# Substitutions in a minibinder against a Sutterellaceae thioesterase

The target is a thioesterase from Sutterellaceae.

Target sequence: MCDAIYRYDITVGSESIDLLGHVNNREYLRWMEEAATAHAAGLGWSFENLKAIRRAWVAREHWIEYLMPAFEGERLALFTWVQNLRGAASLRRYALRRGDDLLMTGATEWVFVDYERRRPVLVTPEMRASFPRVAEDDPRLEALGIARCVRWSPAPAHRGGA

Starting minibinder: SDEEEIERHKRQLIDQNEDFLRRLIGNEDAEILEMRSSMEGSEFRLYLRTEDGNVVLDAEIYKDDDGDFRQRVRIRFEWNPR

This is the structural model for those sequences.
């Protein structure tokens, strides 16, 4: 498994299926969080290791675009990678594939915090060095069919006064 | 109609996400202080305020080139200090 682009394999169980026979939309986000956690753990930054130093990653924002439904029994590959890591924040991206089909794209802004006070703290040089970054134009993304960015990107004035 | 499909997607988002949004705040037992939803055109917002923080879910419901409805979702958190 590539350390930079992490693959999280999923077999869709019946517990993920809503009353309409499709995967419940909340399951995609759960899978995203599981994949991010597994990726970080494999790089030496498990939840237990972070808790031991009174640190955690918390999501500030998720962006998700649902492109195709998934069904019970299907085998899916969720790819995740860190695009950038600056100060206390990490922008992590995701793409979910079923064979040749792209089912979902997403991103999360993760914030590194003091575990007990939920205040942002800077990522240490050791941690920054532990996470390979994958630039938006990295050719591996096109090669894997995962280069599509989620289309609801944050922008100044998003939602204006609404 | 398109309006009926958008309303169906709105109800689906509410029904599927209330308990989930509580869990994302980090306390699925947290007391809900305010829950509001609104829709303007094809955009839907669900606001949940709890004793531990707030979450805003924004969704855009749109029709792709094949005529199928799709969703984009943004979920934003504001945490209360502990």
């Amino acid at each position: 498994m590539c350390d930079a682009i992490y693959r999280y394999d999923i077999t869709v169980g019946s517990e993920s299926i809503d009353l309409l026979g499709h995967v419940n939309n909340r399951e995609y986000l759960r899978w995203m969080e599981e994949a991010a956690t597994a990726h970080a753990a494999g790089l030496g930054w498990s939840f237990e290791n972070l808790k031991a130093i009174r640190r955690a990653w918390v999501a500030r924002e998720h962006w998700i675009e649902y492109l195709m439904p998934a069904f019970e029994g299907e085998r899916l590959a969720l790819f995740t990678w860190v695009q950038n890591l600056r100060g206390a924040a990490s922008l992590r991206r995701y793409a979910l594939r079923r064979g040749d089909d792209l089912l979902m794209t997403g991103a999360t802004e993760w914030v590194f915090v003091d575990y007990e006070r939920r205040r942002p703290v800077l990522v240490t040089p050791e941690m920054r060095a532990s996470f390979p970054r994958v630039a938006e134009d990295d050719p591996r993304l096109e090669a894997l069919g995962i280069a599509r960015c989620v289309r609801w990107s944050p922008a100044p004035a998003h939602r204006g006064g609404a | 109609s398109d309006e009926e499909e958008i309303e169906r997607h709105k109800r689906q988002l509410i029904d599927q996400n209330e308990d989930f949004l509580r869990r994302l705040i980090g306390n699925e037992d947290a007391e809900i202080l305010e829950m509001r939803s609104s829709m303007e055109g094809s955009e839907f917002r669900l606001y949940l305020r709890t004793e531990d923080g707030n979450v805003v879910l924004d969704a855009e419901i749109y029709k792709d080139d094949d005529g199928d409805f799709r969703q984009r979702v943004r979920i934003r958190f504001e945490w209360n200090p502990r």

Every structure here is computed, so read each effect on binding as a prediction rather than a measurement.

## E43G/R45F

Problem: What's the verdict on E43G/R45F?

Solution: Neutral. Predicted binding is about the same, and the starting design remains the incumbent, our best so far. On binder strand 2, Gly43 gives up a salt bridge to target Arg159, while position 45 has no steady contact either way. Binder Arg72 also loses its bridge to target Glu65, so neither pairing seems essential here.

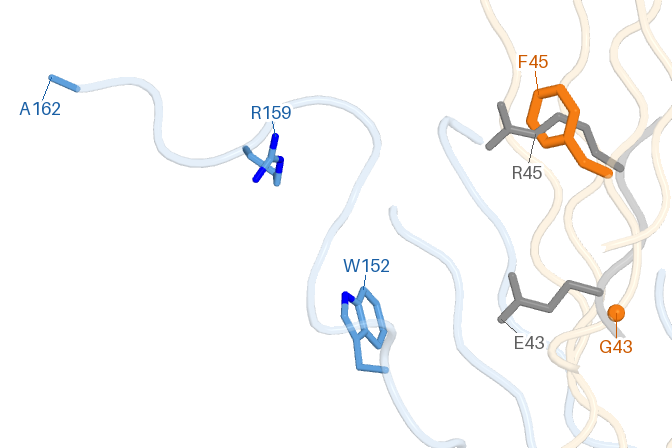
E43G/R45F near target Trp152, Arg159 and Ala162, with old side chains gray, new ones orange and target residues blue. Each close-up shows one of several predicted models, with close polar atoms joined by dashes; a bond that most other predictions lack is treated as absent in the text.

## R45S

Problem: What's the binding verdict on R45S?

Solution: Indifferent: no real change is predicted, and the incumbent stays. Neither arginine nor serine holds on to the target from this strand 2 position, which probably explains the tolerance.

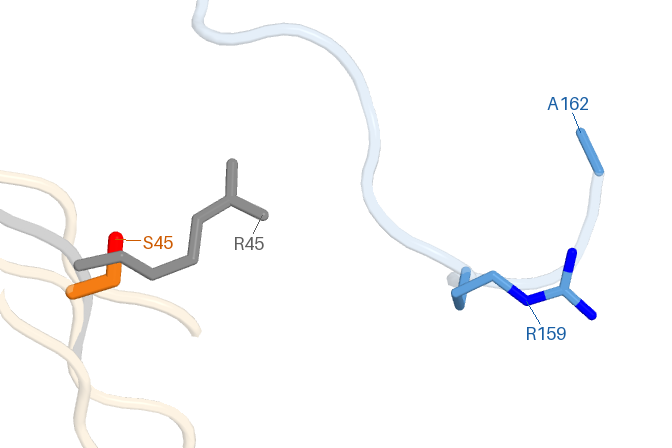
R45S with target Arg159 and Ala162.

## Q12L

Problem: How does Q12L alter the way the binder recognises the target?

Solution: Modelled recognition is essentially unchanged, so we keep Gln12. This helix 1 glutamine only grazes target Asp18 and Leu20. Leucine settles against Leu20, but the added hydrophobic contact brings no evident benefit.

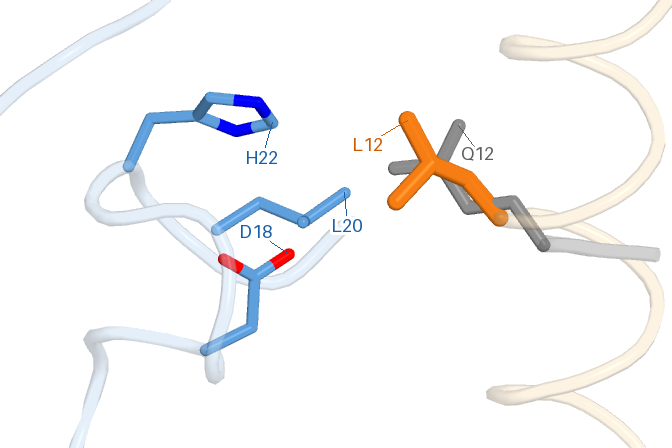
Q12L with target Asp18, Leu20 and His22.

## N17G

Problem: Determine whether binding rises after N17G.

Solution: Yes, predicted binding rises, and this mutant becomes the incumbent. Position 17, in helix 1, has no steady target contact before or after, but the pose shifts. Binder Gln16 gains contact with target Arg26 and a hydrogen bond to Tyr66. Binder Phe20 trades target Arg26 and Leu29 for Ala59, and binder Tyr62 loses its hydrogen bond to target Glu65. The benefit is presumably indirect, through reseating the helix.

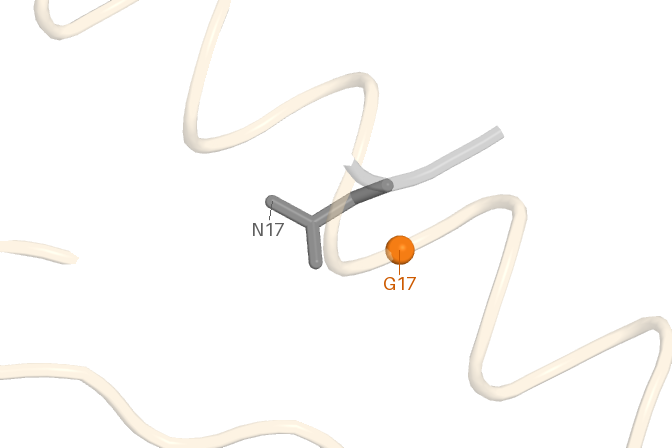
N17G, with the old binder laid onto the new pose and no target residue close enough to draw.

## R8Y

Problem: Say we engineer R8Y into the binder. Gain, loss, or no real change in binding?

Solution: A predicted gain, and Tyr8 is carried forward. In helix 1, Arg8 forms a salt bridge with target Asp18 and rests on Leu20. Tyrosine lies against both and hydrogen-bonds to target Asp18 and His22, while binder Phe20 regains target Leu29. A ring with a polar tip seems to suit this partly greasy, partly polar loop.

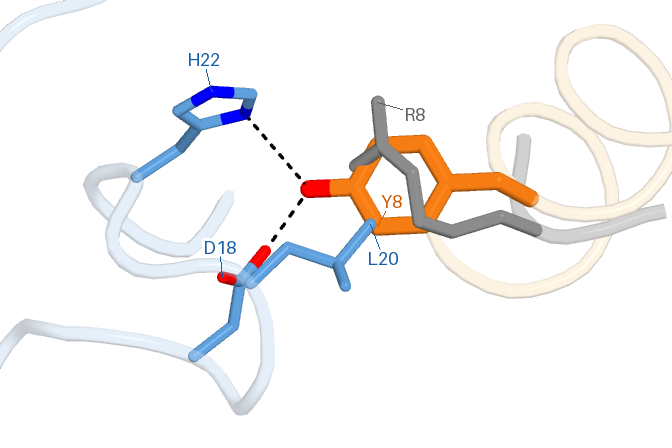
R8Y with target Asp18, Leu20 and His22.

## Q12K

Problem: What's the verdict on Q12K?

Solution: Unfavourable, with weaker predicted binding, so the incumbent stands. Binder Gln12 now hydrogen-bonds to target Asp18 and touches Asn25. Lysine keeps the Asn25 contact and turns the hydrogen bond into a salt bridge, which may not repay the cost of stripping water from its charge.

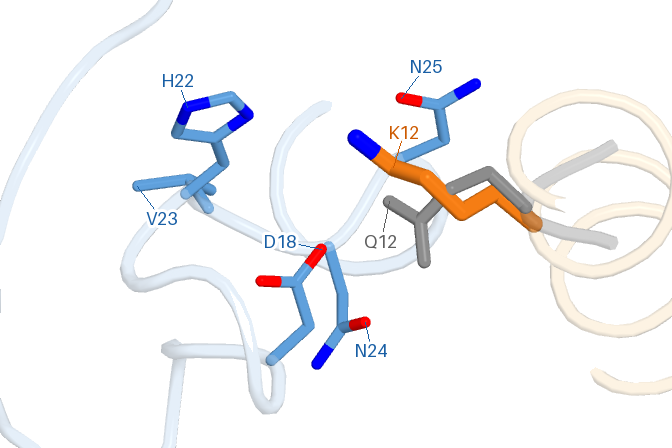
Q12K with target Asp18, Asn25 and their neighbours.

## R23H/I75T

Problem: What's the binding verdict on R23H/I75T?

Solution: Unfavourable: computed binding is far weaker, and we keep neither substitution. In helix 1, Arg23 forms a salt bridge with target Glu33, which histidine scarcely reaches. On strand 4, Thr75 preserves the backbone hydrogen bond to target His62 but is smaller and more polar than isoleucine. Binder Tyr8 also loses target His22, and binder Phe20 loses target Leu29. Either substitution could be responsible.

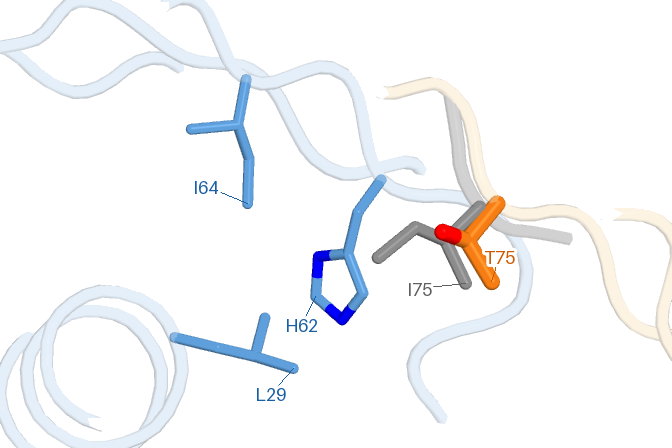
I75T with target Leu29, His62 and Ile64.

## M35R/E40D

Problem: How does M35R/E40D alter recognition of the target?

Solution: Predicted recognition worsens, and the incumbent stays. Neither strand 1 position steadily touches the target, yet the pose moves. Binder Tyr8 releases target Asp18, which binder Gln16 picks up while leaving target Leu29, and binder Arg23 approaches the like-charged target Arg26. The harm appears indirect.

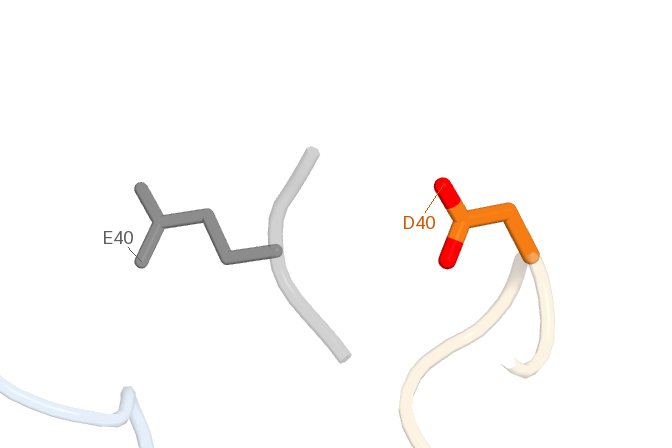
E40D, with the old binder laid onto the new pose and no target residue near enough to show.

## D15S/R74Q

Problem: Determine whether binding rises after D15S/R74Q.

Solution: No, it is predicted to fall, so both are dropped. Binder Asp15, in helix 1, pairs with target Arg26, and binder Arg74, on strand 4, with target Glu61. Both salt bridges become hydrogen bonds, although glutamine still lies against target Glu61, Trp63 and Trp152. Charge pairing probably matters at one or both sites.

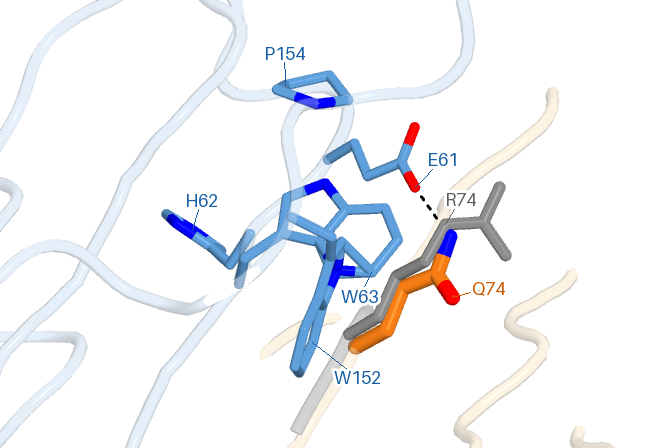
R74Q with target Glu61, Trp63 and Trp152.

## A59F

Problem: Say we put A59F into the binder. Gain, loss, or no real change?

Solution: A large predicted loss, so alanine stays. Neither side chain makes steady target contact from strand 3, but the pose shifts. Binder Tyr8 loses target His22 and binder Gln16 loses target Asn25 and Tyr66, though binder Asp19 gains a bridge to target Arg26. The bulky ring may disturb the binder's own packing.

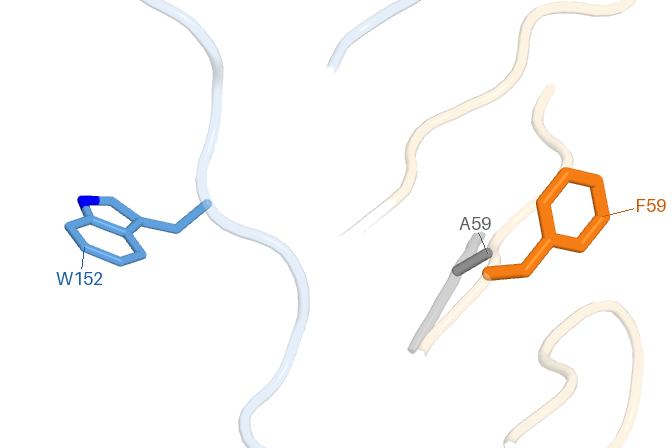
Binder substitution A59F with target Trp152.

## R70Y

Problem: What's the verdict on R70Y?

Solution: Unfavourable, with weaker modelled binding, and the incumbent holds. On strand 4, Arg70 rests on target Leu67, near the like-charged Arg148. Tyrosine keeps Leu67 and hydrogen-bonds to target Glu65, which loses its salt bridge with binder Arg72. Competition for Glu65 may contribute, but E43G/R45F loses that bridge without penalty, so the explanation is incomplete.

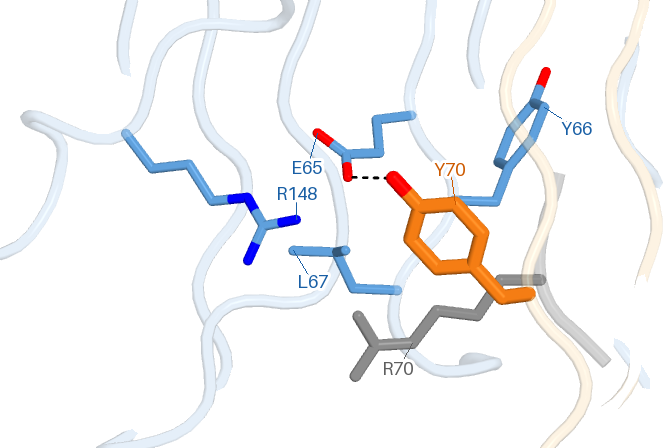
R70Y with target Glu65, Tyr66, Leu67 and Arg148.

## Q16M/L24Q

Problem: What's the binding verdict on Q16M/L24Q?

Solution: Favourable: stronger binding is predicted, making this mutant the incumbent. In helix 1, Met16 gives up glutamine's hydrogen bond to target Tyr66, keeps Asn25 and Leu29, and adds Arg26. Binder Leu24 merely brushes the target, whereas Gln24 hydrogen-bonds to the backbone of target Ala59. Binder Asp19 also gains a salt bridge to target Arg30. Flexible nonpolar packing and the new polar bonds could each help, but we cannot separate them.

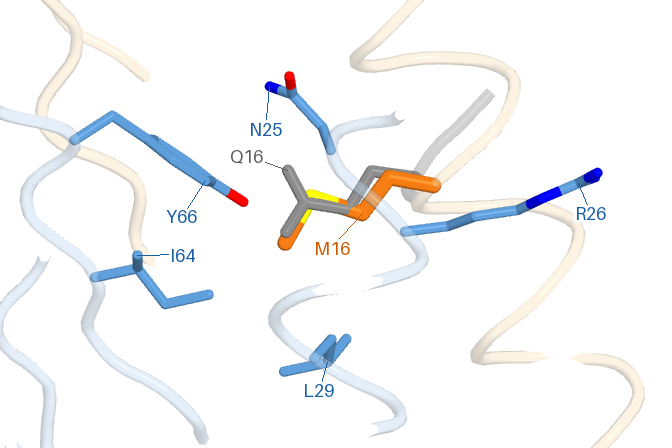
Q16M with target Asn25, Arg26, Leu29 and Tyr66.

## R70W/F77E

Problem: How does R70W/F77E alter the way the binder recognises the target?

Solution: Computed recognition worsens sharply, and neither strand 4 substitution is kept. Trp70 loses arginine's contact with target Leu67 and only skims Tyr66. Binder Glu77 retains the backbone bond to target Arg60 and gains a salt bridge to Arg118, but loses phenylalanine's contact with target Val58. Lost nonpolar packing is a plausible cause, though neither substitution is tested alone.

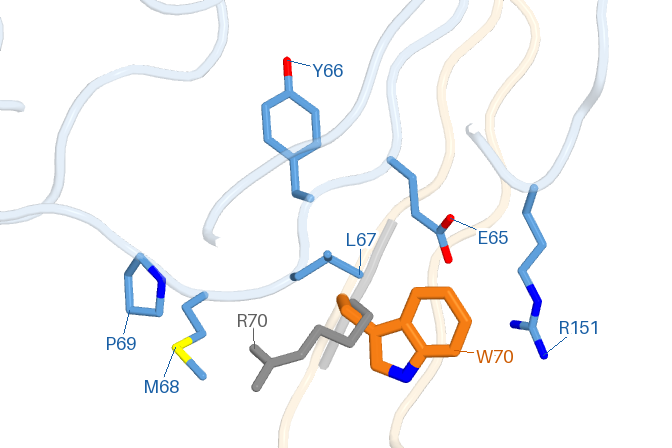
R70W with target Tyr66, Leu67 and their neighbours.

## E34R

Problem: Determine whether binding rises after E34R.

Solution: No, predicted binding stays about flat, and the incumbent remains. This strand 1 position has no steady target contact with either charge, which likely explains the indifference.

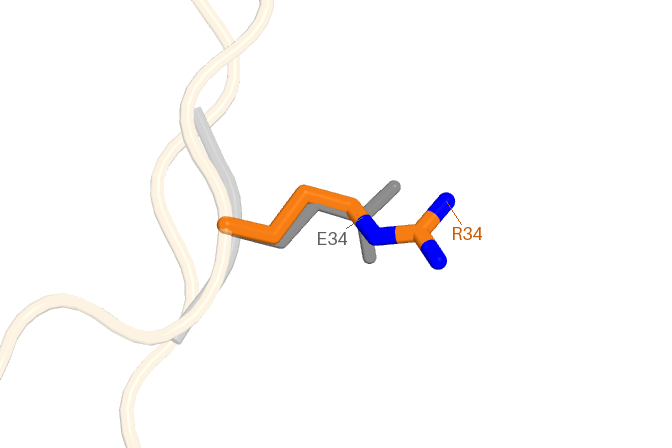
E34R, with no target residue close enough to draw.

## R70N

Problem: Say we engineer R70N into the binder. Gain, loss, or no real change?

Solution: No real change is expected, so Arg70 stays. Asparagine makes only glancing contact with target Tyr66 and Leu67. Arginine's packing on Leu67 thus seems dispensable, and losing it is unlikely to explain R70W/F77E by itself.

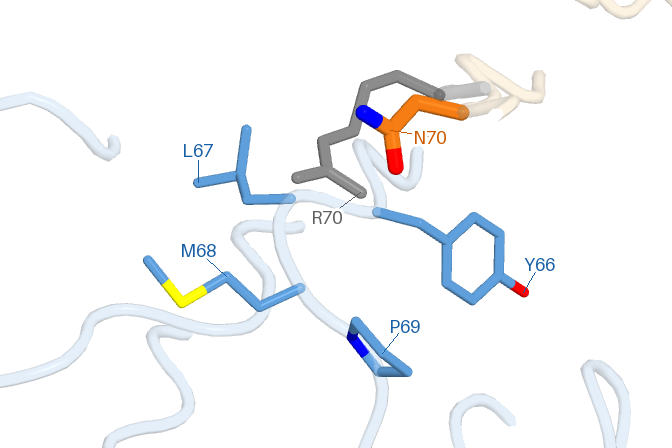
R70N with target Tyr66, Leu67, Met68 and Pro69.

## I75K/R82H

Problem: What's the verdict on I75K/R82H?

Solution: Unfavourable, with far weaker predicted binding, so we discard it. Binder Lys75 keeps isoleucine's backbone bond and packing with target His62, while His82, at the binder's tail, loses contact with target Arg118. Binder Asp15 loses its bridge to target Arg26, and other helix contacts loosen. Both mutants with a polar residue at position 75 fare very poorly, suggesting a hydrophobic preference, though each carries a second substitution.

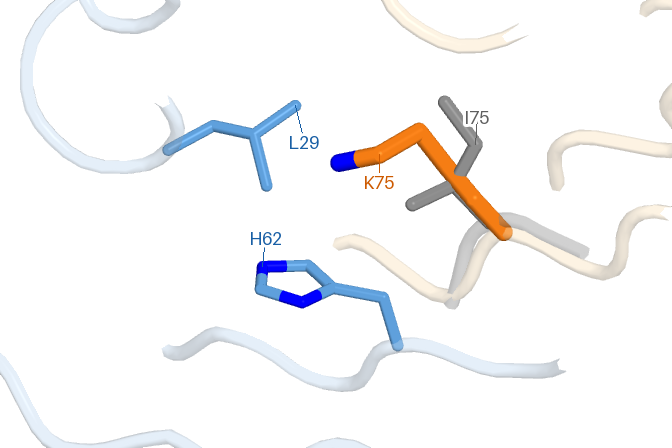
I75K with target Leu29 and His62.

## R23W/W79Y

Problem: What's the binding verdict on R23W/W79Y?

Solution: Unfavourable: modelled binding weakens, and the incumbent stands. Binder Trp23 lies against target Leu29, abandoning arginine's contact with Arg30 and salt bridge to Glu33. On strand 4, Tyr79 touches target Arg118 as tryptophan does. Binder Asp19 switches its bridge from target Arg30 to Arg26. Losing the Glu33 pairing would fit R23H/I75T too, but neither mutant isolates it.

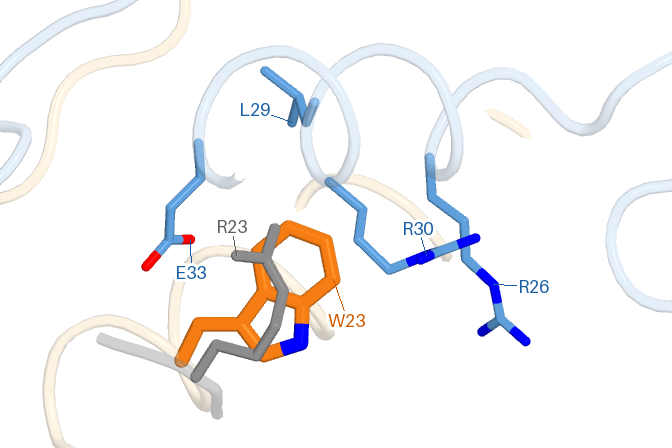
R23W with target Arg26, Leu29, Arg30 and Glu33.

## What this target wants from a binder

The best design carries R8Y/Q16M/N17G/L24Q. It is predicted to bind far better than the starting design, with a confidently modelled interface.

Final sequence: SDEEEIEYHKRQLIDMGEDFLRRQIGNEDAEILEMRSSMEGSEFRLYLRTEDGNVVLDAEIYKDDDGDFRQRVRIRFEWNPR

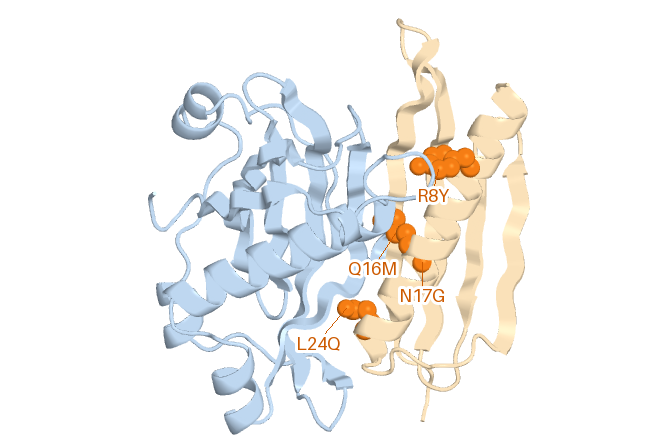
The whole final complex, with the target pale blue, the binder pale orange and side chains that differ from the start as orange spheres.

The predictions favour a binder strand that pairs with the target's, through backbone hydrogen bonds from binder Gln71, Val73, Ile75 and Phe77 to target Tyr66, Ile64, His62 and Arg60, respectively. Binder Arg72 and Arg74 complement target Glu65 and Glu61. Paired substitutions suggest keeping binder positions 75 and 77 hydrophobic.

Along helix 1, they favour tyrosine at 8 for the target's Asp18 and Leu20 loop, a neutral residue at 12, and glycine at 17. Met16 and Phe20 supply nonpolar contact with target Leu29, and Gln24, adopted together with Met16, bonds to the target backbone. Binder Asp15, Asp19 and Arg23 meet opposite charges on target Arg26, Arg30 and Glu33.

The predictions argue against lysine at binder position 12, a bulky ring at 59 and probably aromatics at 70. They also caution that a new salt bridge need not help, and that residues with no target contact can still move the whole pose.